# A minibinder against a phycobilisome rod linker

A phenylalanine stood on a helix of the target, close to a run of alanines and a scattering of acidic side chains. This site belonged to the PBS-linker domain of the phycoerythrocyanin-associated 34.5 kDa phycobilisome rod linker polypeptide from Mastigocladus laminosus.

Target sequence: STSVAERLAIKDEVDKKIELRPNWSEDELQIVFKTAYEQVFGRQGLYASQRFATAEALLRNGKISVKQFIELLAKSEFYKECFFYNNSQVRFIELNYKHLLGRAPYDQSEIAFHVDLYAAAGYDAEIESYIYSPEYDNAFGNFVVPYYRGFQSIPGMKTVGFNRIFELYRGRANSDN

Starting minibinder, 77 residues: MTYKEFLLKIAKKVSEFYDKGEVDEERAGKVIGVFGFQAKLSYGDVKEILKVLSEEAQKYALKMFKKLKEKEKEENQ

Here is the predicted structure of the unmutated complex.
């Protein structure tokens, strides 16, 4: 059978991924909470009095996924206090990418899209657009806590494909109107 | 929530903002078109979801979706 030390060594090789697995222990669940708070709210994490007790209970009881737990954190008034009310819209979008997708925006066209999205559908839509994106699903699925992915883990920053899609959005073809 | 369910939810919210005069039809449509493309939904799925929007917003959304699809096809050849 696999020793505890071997299980921990395997976990260390995938240290970038904290996942809530079936048959989790309480210690593993607490690691999920701690990691999520650090990722969403920053390196300092949260004091005990700031923990999201209701969301934690929903996750513990299997009523929501880790993805939904992250969604509740990012939609909270505390998240708005930390990142929304006191920042420019561009800075807020940058932080959402970092917190929810584990990367910076690739270029101005991603930022411009989210500016328009917020104007067209509001705060909750802005948050949901990261979490319910194909990128989020491919990287984290329902049970991996978001983490910093590095440029090598993300499709190329200067690759023409997706970046050109956002250029078309901003109007390289505005003569079409 | 699936990509299709998410897109429908956002389309309904955009329609609400349009009804209140908070966003114009062009911006509303374009956002939905981009989401449809990014989620890799079929043209039929996108058209079905667009029915919650005004006819003008639908035109902008489909125009944007088709442009992105055509550009993707050209770049893949």
């Amino acid at each position: 059978s696999t020793s505890v030390a071997e299980r921990l060594a395997i976990k260390d090789e995938v240290d970038k991924k904290i996942e809530l697995r079936p048959n989790w222990s309480e210690d593993e669940l607490q690691i999920v909470f701690k990691t999520a708070y650090e990722q969403v709210f920053g390196r300092q994490g949260l004091y005990a009095s700031q923990r999201f007790a209701t969301a934690e209970a929903l996750l513990r009881n299997g009523k929501i996924s880790v993805k939904q737990f992250i969604e509740l954190l990012a939609k909270s008034e505390f998240y708005k206090e930390c990142f929304f009310y006191n920042n420019s819209q561009v800075r807020f979008i940058e932080l959402n990418y970092k917190h929810l997708l584990g990367r910076a925006p690739y270029d101005q066209s991603e930022i411009a899209f989210h500016v328009d999205l917020y104007a067209a559908a509001g705060y909750d839509a802005e948050i949901e657009s990261y979490i319910y994106s194909p990128e989020y699903d491919n990287a984290f699925g329902n049970f991996v806590v978001p983490y910093y992915r590095g440029f090598q883990s993300i499709p190329g920053m200067k690759t023409v494909g997706f970046n050109r899609i956002f250029e078309l959005y901003r109007g390289r073809a505005n003569s079409d109107n | 929530m699936t990509y299709k369910e998410f897109l429908l939810k956002i389309a309904k919210k955009v329609s609400e903002f349009y009804d209140k005069g908070e966003v114009d039809e062009e911006r509303a449509g374009k956002v939905i078109g981009v989401f449809g493309f990014q989620a890799k939904l079929s043209y039929g799925d996108v058209k079905e979801i667009l029915k919650v929007l005004s006819e003008e917003a639908q035109k902008y959304a489909l125009k944007m979706f088709k442009k992105l699809k055509e550009k993707e096809k050209e770049e893949n050849q």

The binder's first helix lay along target A120 to D137, its second covered the phenylalanine, F113, and its fourth reached target R164 to D176. Every residue numbered above 100 here is the target's, and the others named are the binder's.

All structures were modeled rather than measured, and each verdict on binding is a prediction drawn from the computed interface. Each candidate was made from and compared with the reference, the best design so far. Its swaps were dropped unless it became the new reference.

## F17K and K30F

The candidate with F17K and K30F scored below the reference. On the first helix, F17 had covered target A120, A121 and G122, whereas lysine reached only the alanines. On the second, F30 kept target Y169 and added R172. A flat ring may suit the small residues better than lysine, but neither swap was tested alone.

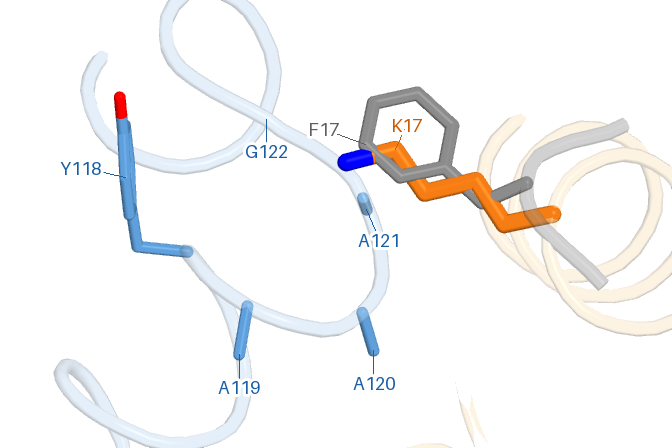
F17K beside target Y118 to G122, with the old side chain gray, the new one orange and target residues blue. Throughout, dashed lines are the polar contacts of just the one model drawn; the text counts only contacts that most of the models share.

## V31N and F35I

Together, V31N and F35I were predicted to diminish binding greatly. Both second-helix residues had rested against target F113 and L117, and the model could not place the altered binder with confidence. Burying a polar amide against this hydrophobic patch was a plausible cost, though the branched isoleucine may also have fitted poorly.

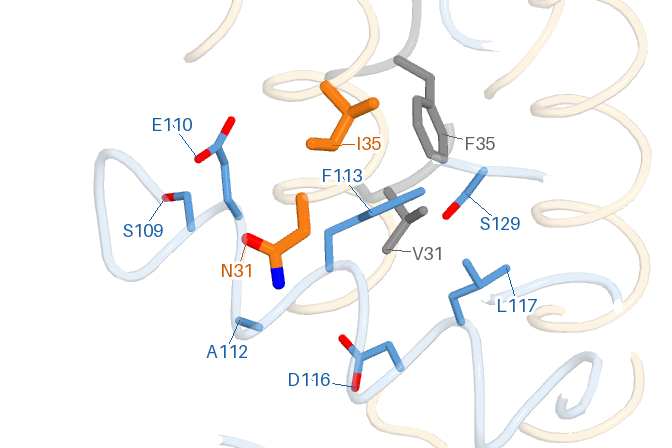
V31N and F35I near target F113, D116, L117 and S129.

## K67V

K67V was expected to leave affinity about unchanged. This fourth-helix position traded a salt bridge with target D176 for nonpolar contact with I165, and the binder shifted. The bridge was apparently dispensable, or the new packing offset its loss.

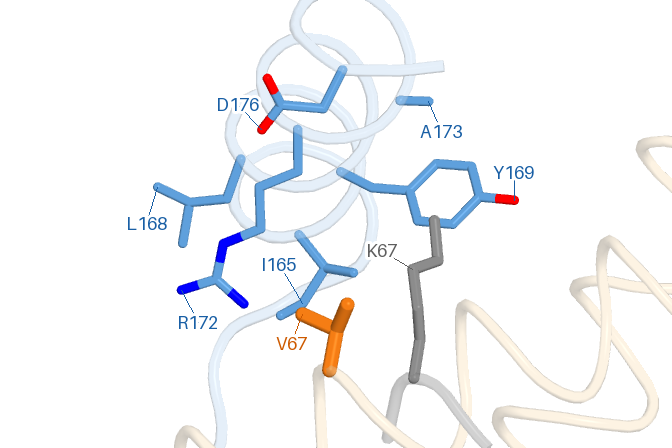
K67V with target I165, L168, Y169 and D176.

## F17K and V34I

With F17K and V34I, the candidate scored about level with the reference. Lysine again lost target G122, while I34 on the second helix kept F113 but lost Y169. The binder moved, bringing its Q38 against F113. Lysine was thus tolerated at 17 in this pairing, perhaps because its methylene chain still covered the alanines.

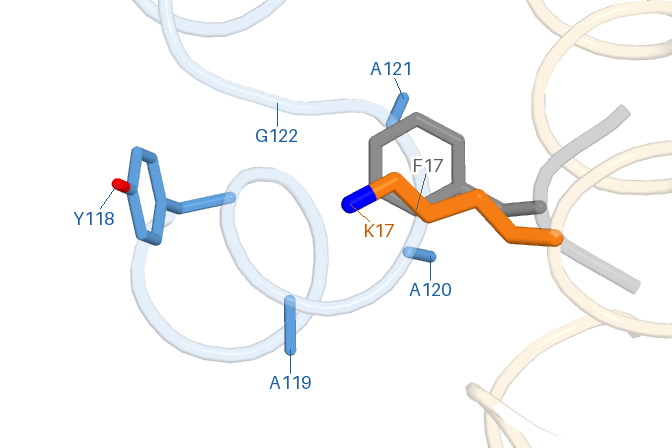
F17K against target Y118 to G122.

## F17V and E75Y

F17V and E75Y made the candidate far less likely to bind, by the model. The short valine only grazed target A119 and A120. Near the binder's C terminus, tyrosine exchanged a salt bridge with target R164 for a hydrogen bond to the backbone of G161. Either the uncovered alanines or the lost charge pair could have been responsible.

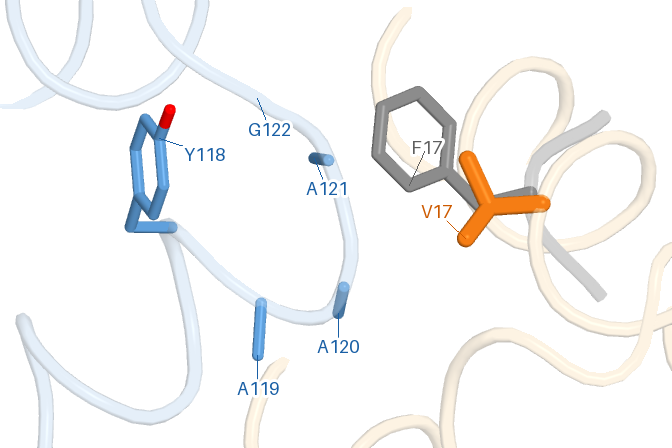
F17V beside target Y118 to G122.

## K63Y

K63Y was predicted to boost binding, and this candidate became the reference. On the fourth helix, lysine had hydrogen-bonded to the backbone of target D176, yet tyrosine found no lasting partner. The contacts did not explain the gain.

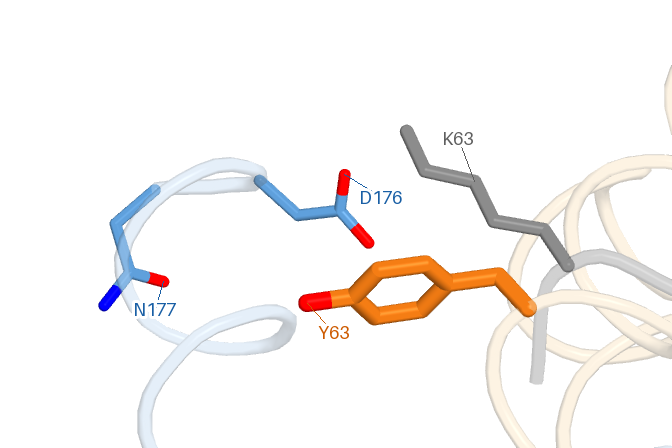
K63Y near target D176 and N177.

## K40R and Y63K

The pairing of K40R and Y63K was expected to reduce affinity. In the loop after the second helix, arginine brushed target V160, while the restored K63 made no stable contact. Undoing the favorable K63Y was the likelier cause.

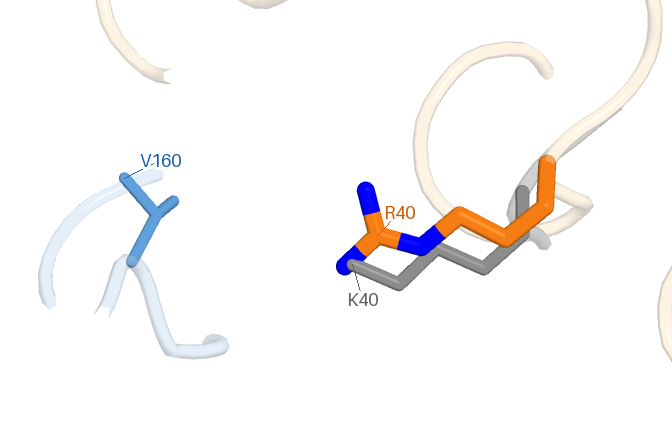
K40R near target V160, with the old binder laid onto the new pose.

## S15A and F35L

S15A with F35L scored about the same as the reference. Position 15, on the first helix, stayed off the interface. Leucine at 35 kept target F113 but no longer reached L117 or S129, suggesting that a smaller hydrophobic side chain could suffice there.

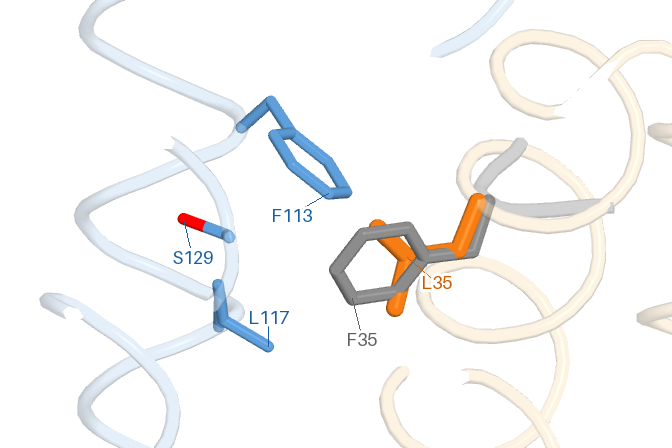
F35L with target F113, L117 and S129.

## F35L and K40R

F35L with K40R scored slightly above the reference, and both swaps were carried forward. Leucine again retained only target F113, and arginine lightly touched P134, where lysine had lacked a partner. The binder also shifted, so the small gain could not be assigned to either contact.

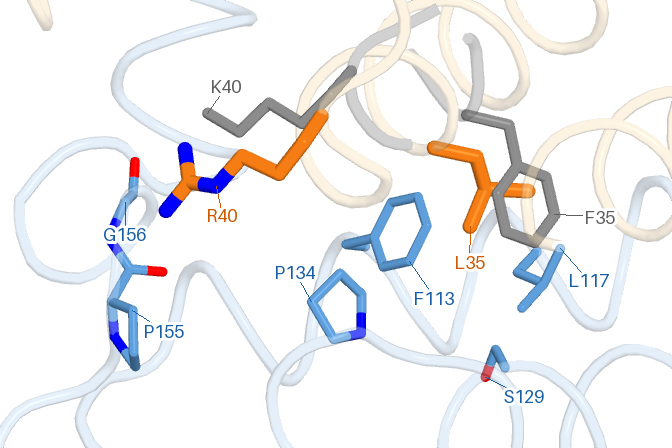
F35L and K40R with target F113, L117, S129 and P134.

## A61F and K71T

A large reduction in affinity was expected from A61F and K71T. Neither fourth-helix position held a stable contact in the new reference. Threonine now met target L168 and R172, while F61 met nothing on the target. The binder moved and its Y3 lost a hydrogen bond to target D137, possibly because the bulky ring disturbed the packing of the binder's own helices.

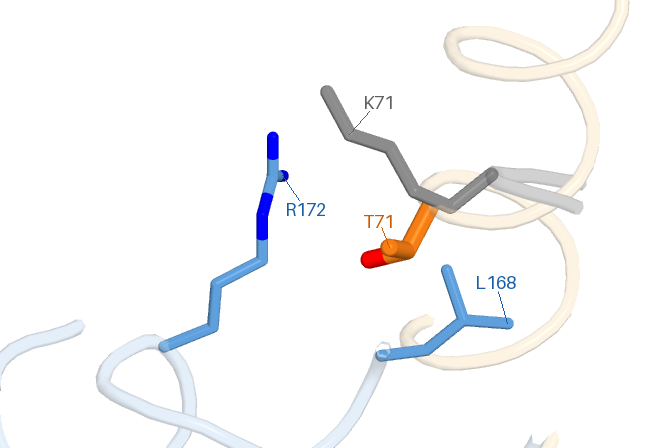
K71T near target L168 and R172, with the old binder superposed on the new pose.

## E26Y and Y63I

By the model, E26Y and Y63I left the candidate about as likely to bind. Neither position engaged the target steadily before or after. At least in this pairing, position 63 did not need an aromatic ring.

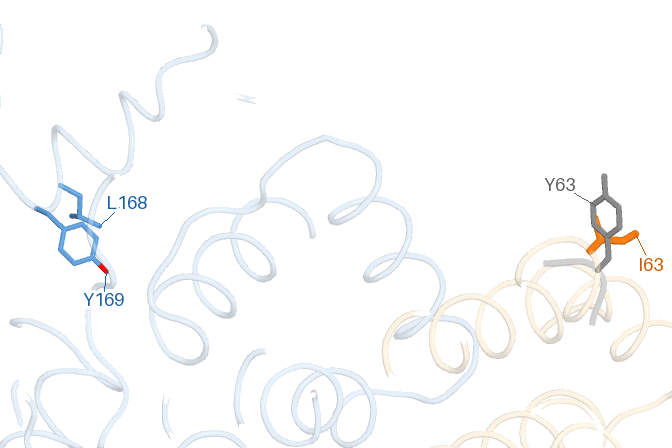
Y63I with target L168 and Y169.

## F17E

F17E was predicted to diminish binding sharply. The ring's contacts with target A120, A121 and G122 vanished, and the displaced binder lost the hydrogen bond from Y3 to target D137. Alanine methyl groups offer a carboxylate nothing in return for shedding its water, which probably kept glutamate off this patch.

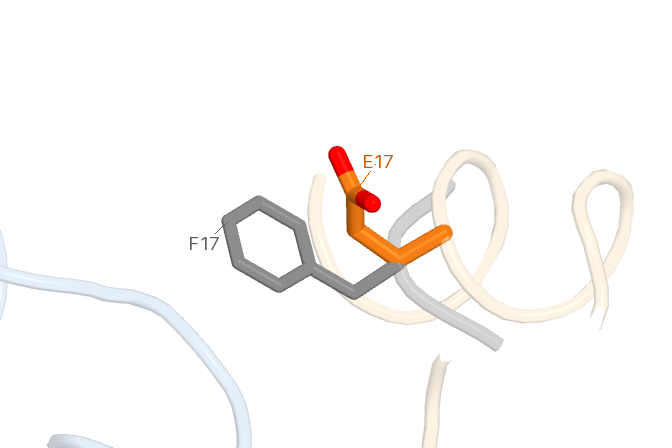
F17E, with the old binder laid onto the new pose and no target residue close enough to draw.

## A39I and R40L

The candidate bearing A39I and R40L scored far below the reference. At the end of the second helix, isoleucine only skimmed target P134, as alanine had, while L40 lost arginine's light contact with it. The binder shifted and Y3 packed less fully. A beta-branched residue at the helix end, or a hydrophobic one in the loop, may have been to blame.

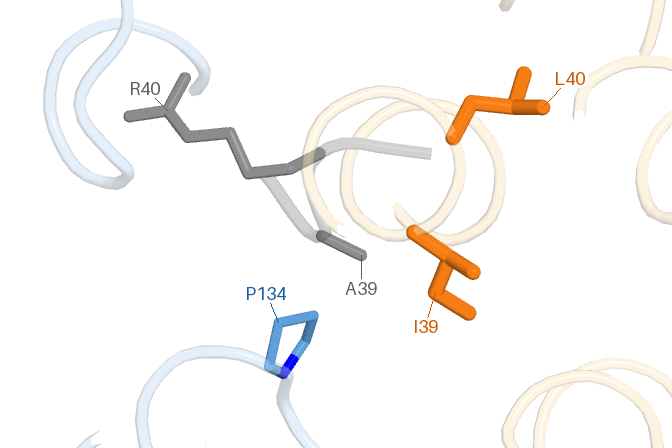
A39I and R40L near target P134, with the old binder overlaid on the new pose.

## Y60W

Y60W made binding less likely, by the model. Neither ring on the fourth helix held a target contact, but the binder moved: F17 lost target G122, and Y3 lost its hydrogen bond to D137. The effect seemed indirect, and a new salt bridge from K71 to target D107 did not make up for it.

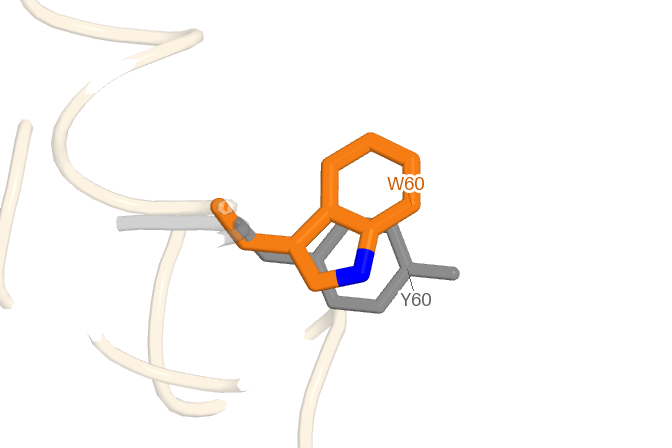
Y60W, with the old binder laid onto the new pose and no target residue near enough to show.

## K71E

No real change in affinity was expected from K71E. Where lysine had been unengaged, glutamate formed a salt bridge with target R164 and leaned on I165. Surface charge pairs often barely repay the cost of desolvation, as may have happened here.

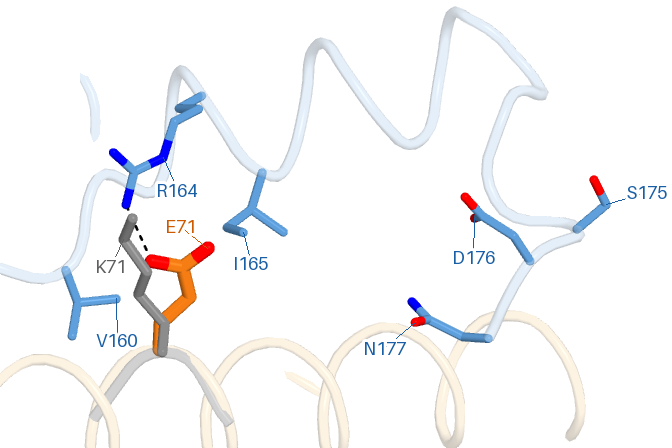
K71E with target V160, R164 and I165.

## Y3E and Y63K

Y3E and Y63K were predicted to diminish binding. Early in the first helix, tyrosine had lain against target S133, P134 and D137, hydrogen-bonding to the last. Glutamate kept only P134 and put a negative charge near D137. Repulsion was plausible, but the blame could not be separated from the return of lysine at 63, which again had no stable partner.

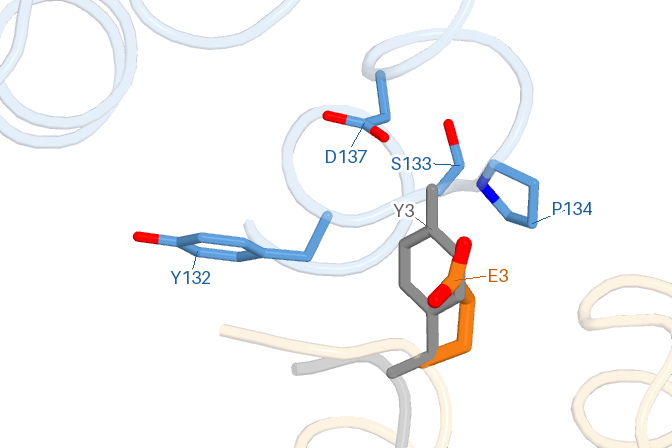
Y3E beside target Y132, S133, P134 and D137.

## V23M and K71E

Combining V23M and K71E gave a candidate that scored far below the reference. In the loop between the first two helices, methionine met target A120 as valine had, and E71 again paired with R164. Since K71E alone had been neutral, suspicion fell on methionine. Its extra length may have driven the accompanying shift, which separated Y3 from target D137 and F6 from Y132.

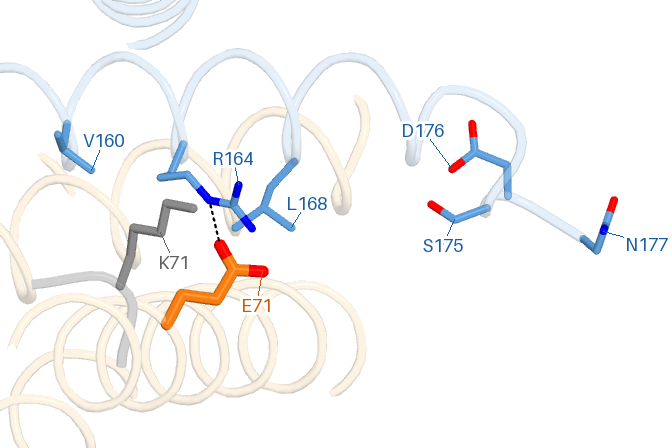
K71E with target V160, R164 and L168.

## F65Y and K67E

Predicted binding held about steady with F65Y and K67E. Both fourth-helix positions had lacked stable contacts, and Y65 still did. E67 formed a salt bridge with target R164, another pairing with that arginine that brought no evident benefit.

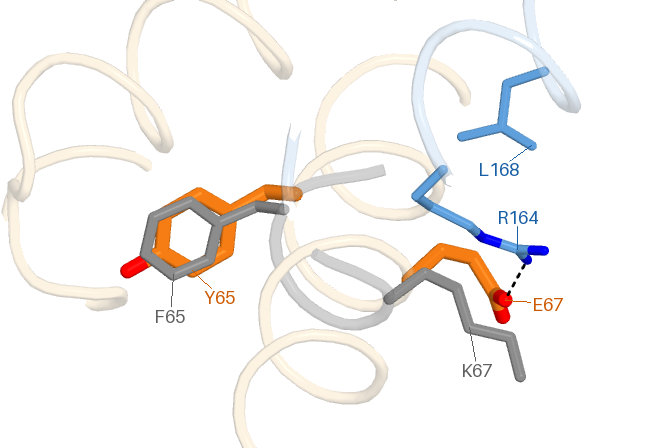
F65Y and K67E with target R164 and L168.

## E22K and A39L

E22K and A39L were expected to enhance affinity, and the candidate became the reference. Loop residue 22 grazed target A119 before and after. Leucine extended alanine's light contact with target P134 to Y132 and S133, and as the binder resettled, F17 gained A119 and Q38 gained F113. Leucine's reach or a better charge match with this acidic site could have helped, but neither swap was isolated.

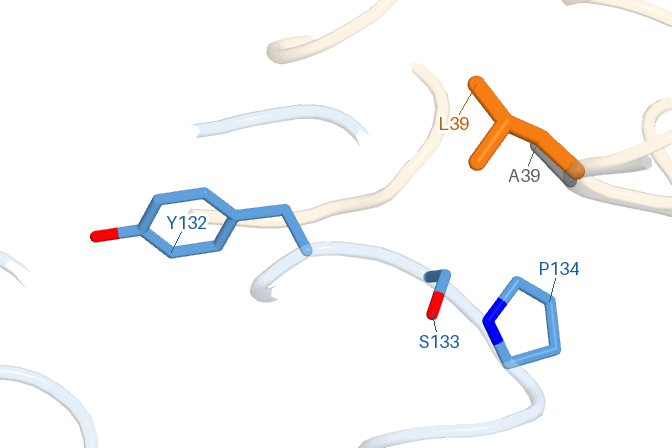
A39L beside target Y132, S133 and P134.

## E22K, F35L, A39L, K40R and K63Y together

The best design of the series carried these five swaps. It scored far above the start, with a confidently modeled interface.

Final sequence: MTYKEFLLKIAKKVSEFYDKGKVDEERAGKVIGVLGFQLRLSYGDVKEILKVLSEEAQKYALYMFKKLKEKEKEENQ

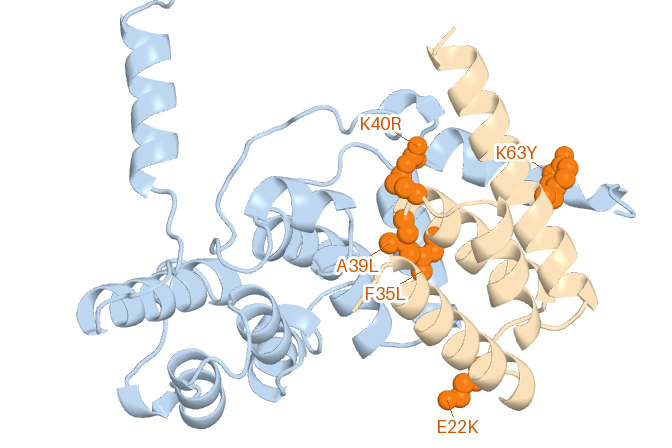
The final complex, with the target pale blue, the binder pale orange and side chains that differ from the start as orange spheres.

The predictions favored an interface carried by the binder's first two helices. Over target A119 to G122, they preferred a broad nonpolar side chain, F17, with compact V14 and V23 alongside. Around target F113 and L117, they favored hydrophobic V31 and V34, with leucine or phenylalanine at 35. Binder F6 covered target E128, S129 and Y132, and the target's acids had complementary partners: Y3 for D137, K9 for E128 and R27 for D116. Of those four binder residues, only Y3 was varied.

At the margins, the model favored K22 together with L39, and tyrosine over lysine at 63. Adding salt bridges from the fourth helix to target R164 brought no predicted gain.

The clearest things to avoid were glutamate at 17 and tryptophan at 60, each tested alone, followed by methionine at 23. Paired swaps cast more tentative doubt on an acid at 3, valine at 17, a polar residue at 31, bulk at 61, and isoleucine at 39 combined with leucine at 40.